A binder for this site has to satisfy two kinds of chemistry at once. The target, a helix-turn-helix XRE-family transcriptional regulator from Termititenax aidoneus, presents a helix on which greasy leucines sit among charged side chains, with loops nearby. Covering the leucines risks burying a charge without a partner. Every structure and every change in binding described here is a computed prediction, and none has been measured.

The target: MSKEFTSADLKLLLSEKLSLLRQNSGETIEAAADSLDMAVSEYFRFLKGHRLPHLLTLLRINQKYGVNMDWWFSSLNELPGNPTVLKQHSFERQILCELKKVPPDLQKALLNMLKAFNKNLPTKWV

The starting nanobody: QVQLVESGGGLVQAEGSLRLSCLVSGDFFLLSTLGWYRQAPGKQREFVARIEGLWKEDYADSVRGRFTISKDNSKKTLYLQMGSLQPEDTAVYYCRLEFLGTYWGQGTQVTVSS

Predicted complex (target, then binder):
């Protein structure tokens, strides 16, 4: 079995996450679509994993249900309203807070160093 | 709602190989923790292997290096590749799904003859 993350895997991941949000809210498919200003047919395609939502679509869903972008791609064991760890987001925020303490010239140098490091990483999913 | 159907069990000679499959019907295959457990006659059900999320695999010490768990998200199927089988591996093997609750399959018999 390939361990590479595919477009089909992504569609399934997002569809399952969307299904979880709707089930937790208790909404019908029609009500959920209406509250997102979305055609029912379009919502259904996302729900069944037949179409990949655009980033703007995910942001609208985020605003409605109070989840963030990290939630969609984080641990598959996470559930809405039951975050495993604010410390995972806190770790990234701690890095940002420390970066804000550093003068802008040094921030730019650190960014360039990170970009160089990332260019040498494999492009495969982990 | 969630149903698990195991297949691929049977009789095999020692040192042989067998591949078990578990077809999952229902939602949340990818988000669930999926695993294999086994129960020999007269013993309690024991953990064999599980897969959490996309890639986190965990194995019982007794099967590590001999068994490989995997899944096919498009087919909603969990697999257990069993190699170097020994008579002690004889048991009914159960598929388990954990997501907002626990679901079990009916089990499939694996018998390893000496």

Numbering runs sequentially along each chain, with no antibody scheme. Edits are always to the binder, and each trial is compared with the running best.

Problem: What does F28Y/L100M do to CDR1 and CDR3?

Solution: It ranks about the same, so the starting design stays. Y28 keeps the phenylalanine's contacts and adds hydrogen bonds to the target's Q23 and the backbone of S19 and L20, while M100 reaches target L20. The added contacts bring no net predicted gain.

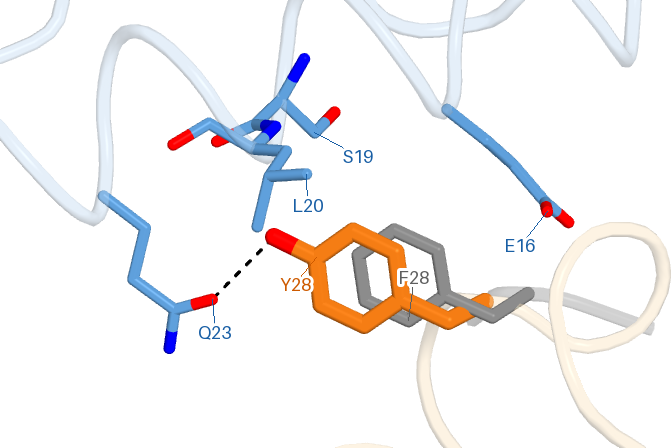
F28Y beside target E16, S19, L20 and Q23, with the old side chain gray, the new one orange and the target blue. Each close-up shows one of several predicted models, with close polar atoms joined by dashes; the text follows the consensus of the predictions, so the two can differ.

Problem: How does E57I/F99V fare?

Solution: The pair ranks worse, with no reliable placement on the target. E57 in CDR2 had a salt bridge to target K3, which isoleucine cannot make, while F99 in CDR3 only grazed target L20. The lost charge is a plausible cause, though untested alone.

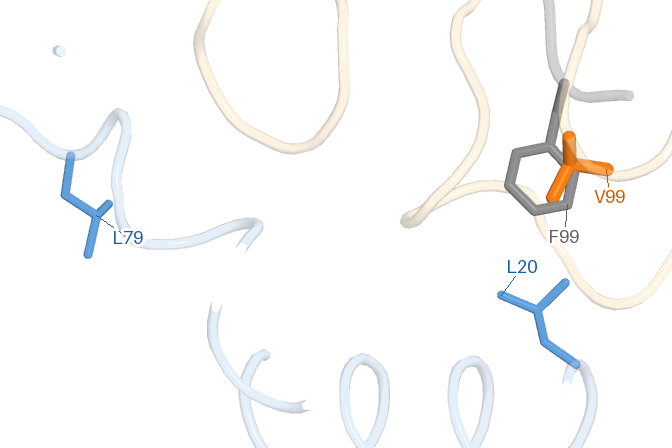
F99V with target L20 and L79.

Problem: What happens when L30V/L54V shortens two leucines?

Solution: This ranks better and becomes the running best. V30 keeps its hold on target L12, L13 and E16 and adds packing against E16. V54 in CDR2 still meets target F5 and L76. The contacts change too little to explain the gain.

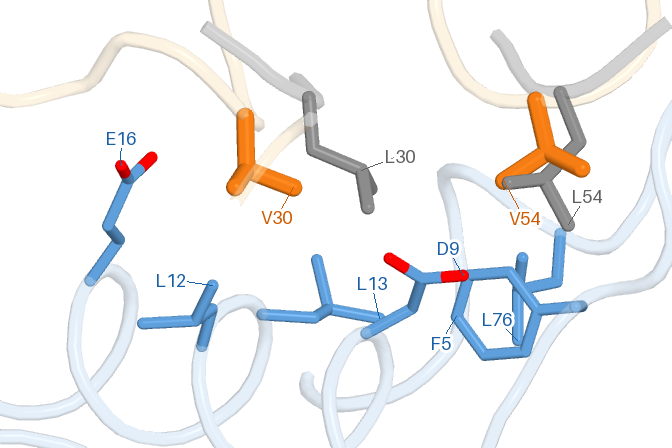
L30V/L54V among target F5, L12, L13, E16 and L76.

Problem: What comes of putting two arginines into CDR2 with G53R/W55R?

Solution: The variant ranks far worse and has no dependable pose. G53 had no steady contact, but W55 now lies against target L76, E78 and P80 in the running best, hydrogen bonding to the E78 backbone. Losing that ring may be costly in this arrangement.

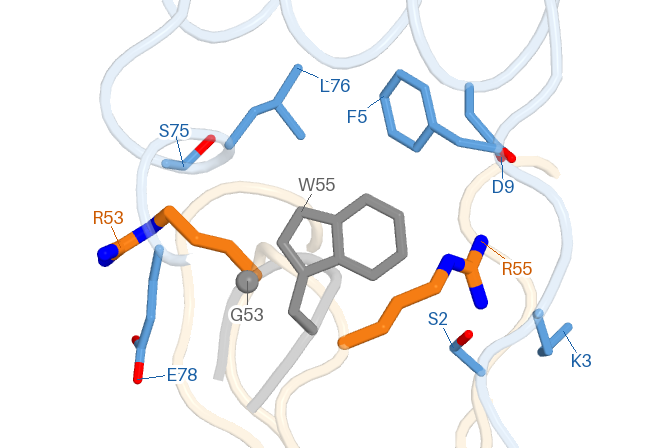
G53R/W55R overlaid on the earlier pose, near target F5, D9, S75, L76 and E78.

Problem: Where does V30L/W55G land?

Solution: It ranks far worse, again without a trustworthy pose. Leucine already fitted against target L12 and L13 in the starting design, so suspicion falls on glycine, which strips away the tryptophan's packing and may loosen CDR2.

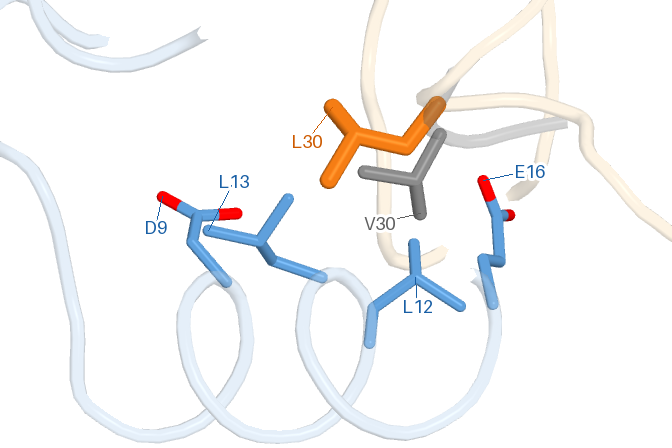
V30L beside target D9, L12, L13 and E16.

Problem: What is the effect of the more polar L31S/W55R?

Solution: The design ranks worse. S31 adds a hydrogen bond to target E16, and R55 meets target F5 and forms a salt bridge with D9. But the binder shifts: F28 leaves target S19 and Q23, and V54 leaves target L76. The new pairings apparently fail to cover the losses.

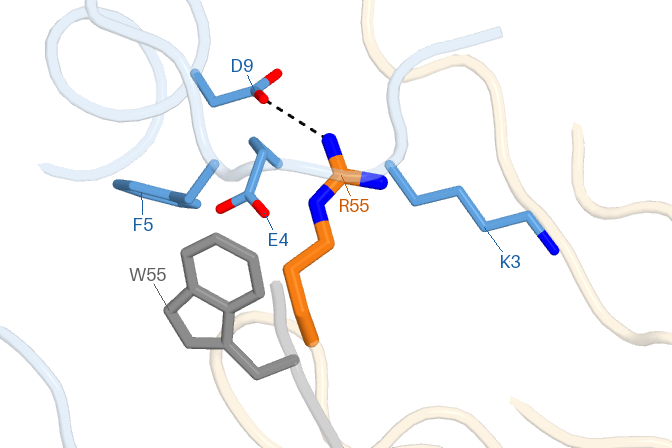
W55R near target K3, E4, F5 and D9, with the old binder overlaid on the new pose.

Problem: And L31S/W55R/F99G?

Solution: This one ranks better, and all three edits are carried forward. The binder shifts, with S31 hydrogen bonding to target E16, S75 and L76, and T33 to target S75. R55 has no steady partner. Only F99G separates this trial from the previous one, so it makes the difference here. Removing the ring, which rested on target L20, probably lets CDR1 settle against the target's S75 loop.

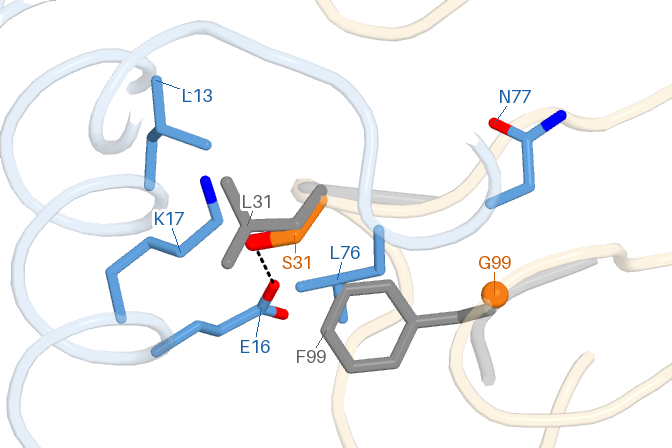
L31S/F99G near target E16, K17, L76 and N77, with the old binder overlaid on the new pose.

Problem: How does the design respond to V54P/G99L?

Solution: It ranks far worse, and its position is uncertain. V54 had touched target F5, while G99 just brushed target L76 and N77. Proline may distort CDR2, and leucine may refill the space that glycine opened.

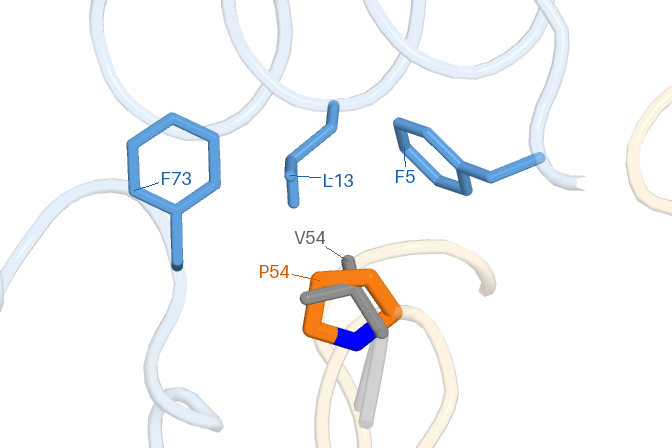
V54P with target F5, L13 and F73.

Problem: What follows from F28N/V30N/E57Y?

Solution: The result ranks far worse, with no credible pose. F28 had covered target L20 and L76, and V30 target L12 and L13, all poor partners for a polar asparagine. E57, which hydrogen bonded to target S2, changes too, so the blame cannot be divided.

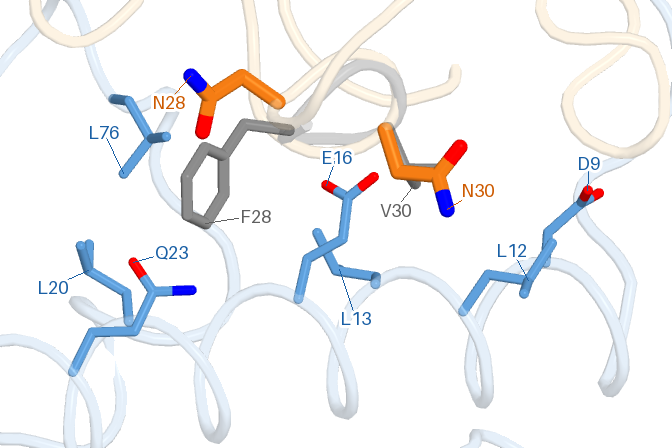
F28N/V30N overlaid on the earlier pose, near target L12, L13, E16, L20 and L76.

Problem: What do the branched side chains of F29V/S31I bring?

Solution: They rank far worse, and no clear pose emerges. The backbones of both binder residues had hydrogen bonded to target E16. Isoleucine lacks serine's hydroxyl and may crowd that carboxylate, while valine could reshape the loop.

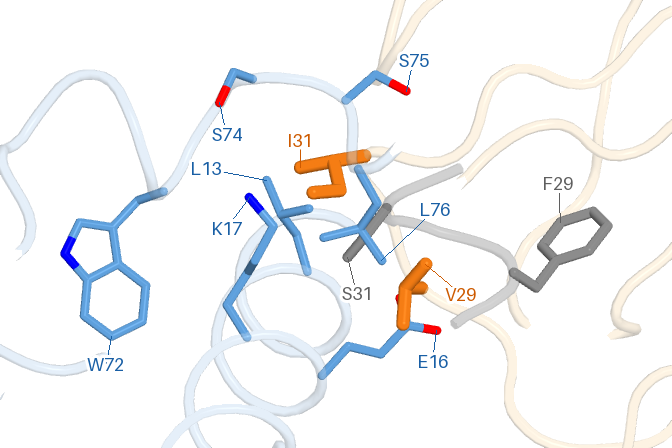
F29V/S31I overlaid on the earlier pose, near target E16, K17, S75 and L76.

Problem: How does S31L/V54L/L100R compare?

Solution: It ranks far worse. L31 makes broader contact but keeps only its backbone bond to target E16, and T33 loses its bonds to target S75. L54 adds contact with target L13, while R100 trades target L76 for a hydrogen bond to N24. Extra packing seems a poor substitute for the lost polar network.

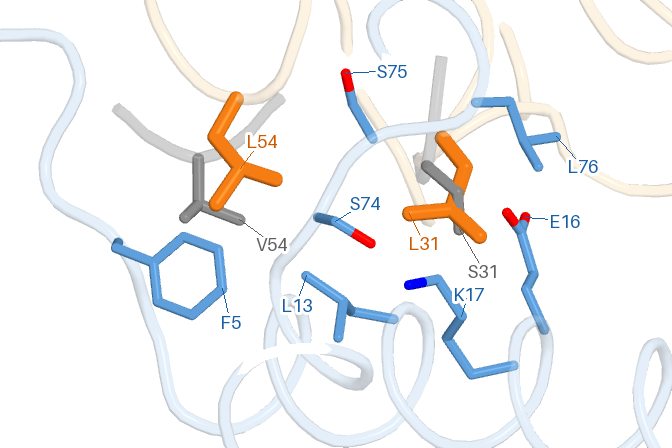
S31L/V54L among target F5, L13, E16, S75 and L76.

Problem: What does V30R/T33I/L100V yield?

Solution: The trio ranks far worse and cannot be placed with confidence. Arginine brings a charge to the target's L12/L13 patch, isoleucine removes the hydroxyl that T33 offered target S75 and N77, and valine shortens the reach toward target L20. Any of these could contribute.

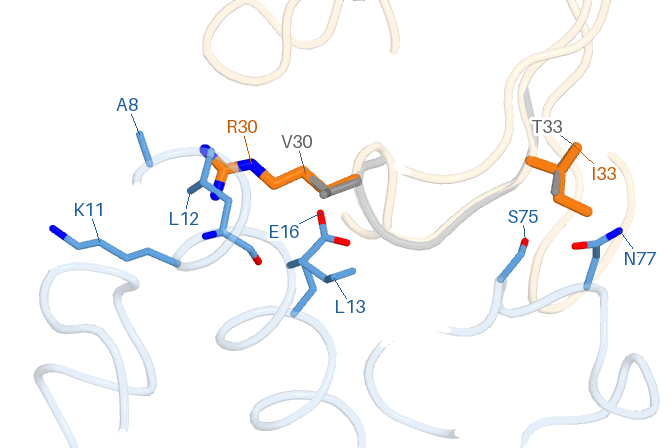
V30R/T33I overlaid on the earlier pose, near target L12, L13, E16, S75 and N77.

Problem: What happens when E52D/G53R/V54L reworks CDR2?

Solution: It ranks better and takes over as the running best. D52 no longer holds a negative charge close to target E78. R53 lies along target F73, S74 and S75, hydrogen bonding to backbone there, and L54 stays on target F5. The binder shifts, giving up some CDR1 bonds to the S75 loop but gaining a salt bridge from R55 to target D9. G53R and W55R fared badly together earlier, so their value appears to depend on their surroundings.

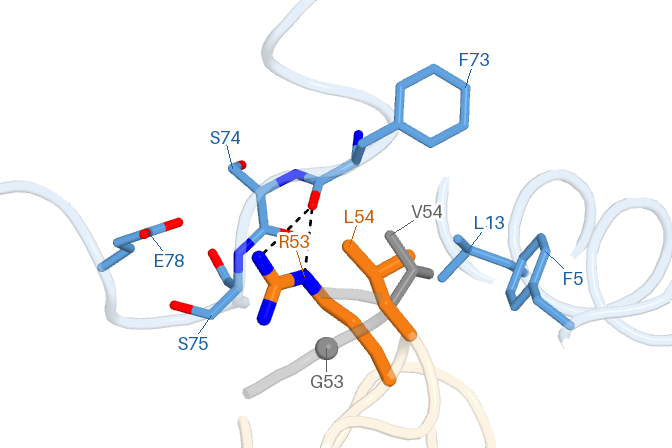
G53R/V54L beside target F5, F73, S74 and S75.

Problem: How does V30L/S31L/L100R rank?

Solution: Far worse, with no reliable pose. The leucines add bulk where V30 and S31 met target E16, and arginine puts a charge where L100 touched target L20 and L76. Both trials combining S31L with L100R lose heavily, though neither separates them.

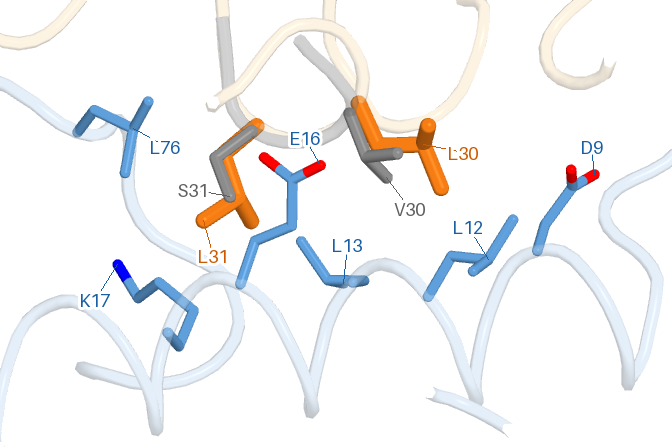
V30L/S31L near target L12, L13, E16, K17 and L76.

Problem: What results from S31K/L54M/R55K?

Solution: The design ranks far worse, and its placement is in doubt. Lysine could in principle pair with target E16, but may be too long for serine's spot. The other edits alter the contact with target F5 and the salt bridge to D9, leaving the cause open.

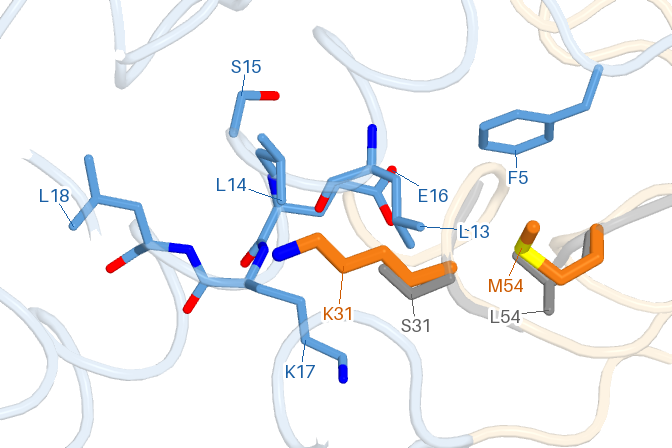
S31K/L54M overlaid on the earlier pose, near target F5, L13, E16 and K17.

Problem: What does trimming side chains with S31G/L100V do?

Solution: It ranks worse. G31 retains the backbone bond to target E16 but loses serine's other hydrogen bond and its packing. V100 still touches target L76 but falls short of L20. Both losses plausibly count.

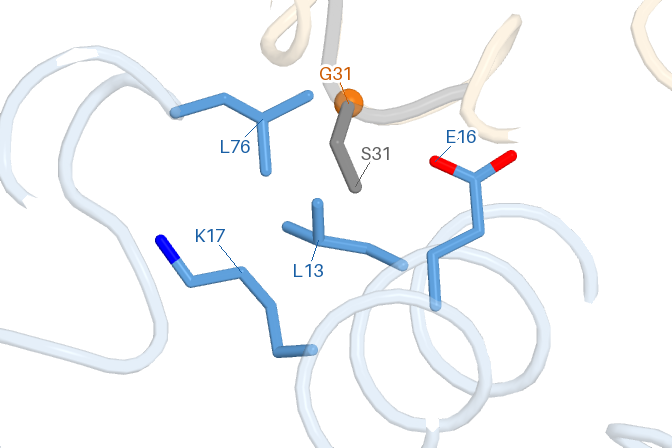
S31G beside target L13, E16, K17 and L76.

Problem: Where does F29K/L100Q leave the design?

Solution: Ranking far worse. K29 touches target E16 and L76 but loses the backbone bond to E16, and Q100 misses target L20. Unedited F28 also loses its contacts, which suggests that CDR1 has been rearranged.

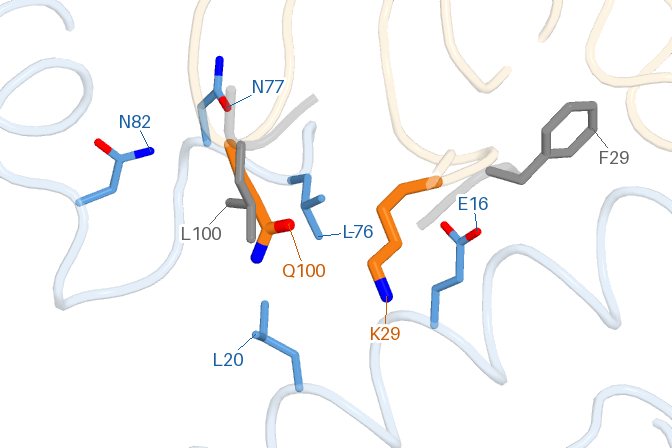
F29K/L100Q near target E16, L20, L76 and N77.

The overall best comes from the E52D/G53R/V54L trial. It carries L30V/L31S/E52D/G53R/W55R/F99G, with position 54 back to leucine. It ranks far better than the start, and its interface is predicted with confidence.

Its sequence: QVQLVESGGGLVQAEGSLRLSCLVSGDFFVSSTLGWYRQAPGKQREFVARIDRLRKEDYADSVRGRFTISKDNSKKTLYLQMGSLQPEDTAVYYCRLEGLGTYWGQGTQVTVSS

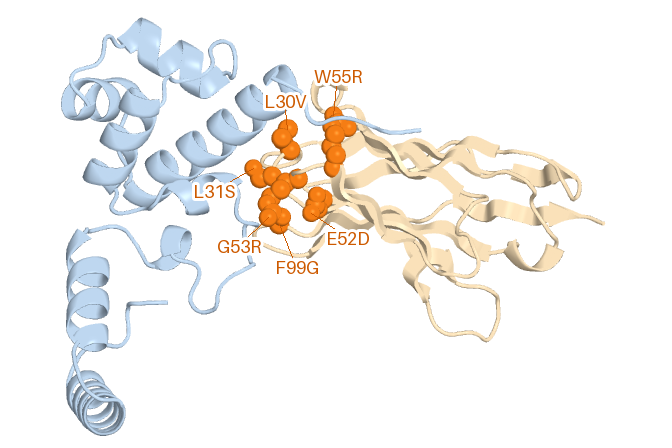
The whole final complex, with the target pale blue, the binder pale orange and side chains that differ from the start as orange spheres.

The predictions favor a binder that surrounds target E16 with backbone hydrogen bonds from positions 29 to 31, helped by a small hydroxyl side chain at 31. Around that center they favor hydrophobic residues: a ring at 28 and leucine at 100 for target L20 and L76, valine at 30 for L12 and L13, and leucine or valine at 54 for F5. In the final pose, the binder's R53 bonds to the backbone of target F73 and S74, while its R55 and framework N73 meet target D9. Both arginines seem to need the right setting, which here includes glycine at 99.

The predictions disfavor designs that add bulk back at 31 or 99, replace F29, or put polar side chains against the target's leucines. Most of these edits came in groups, so the pattern is firmer than the verdict on any single residue.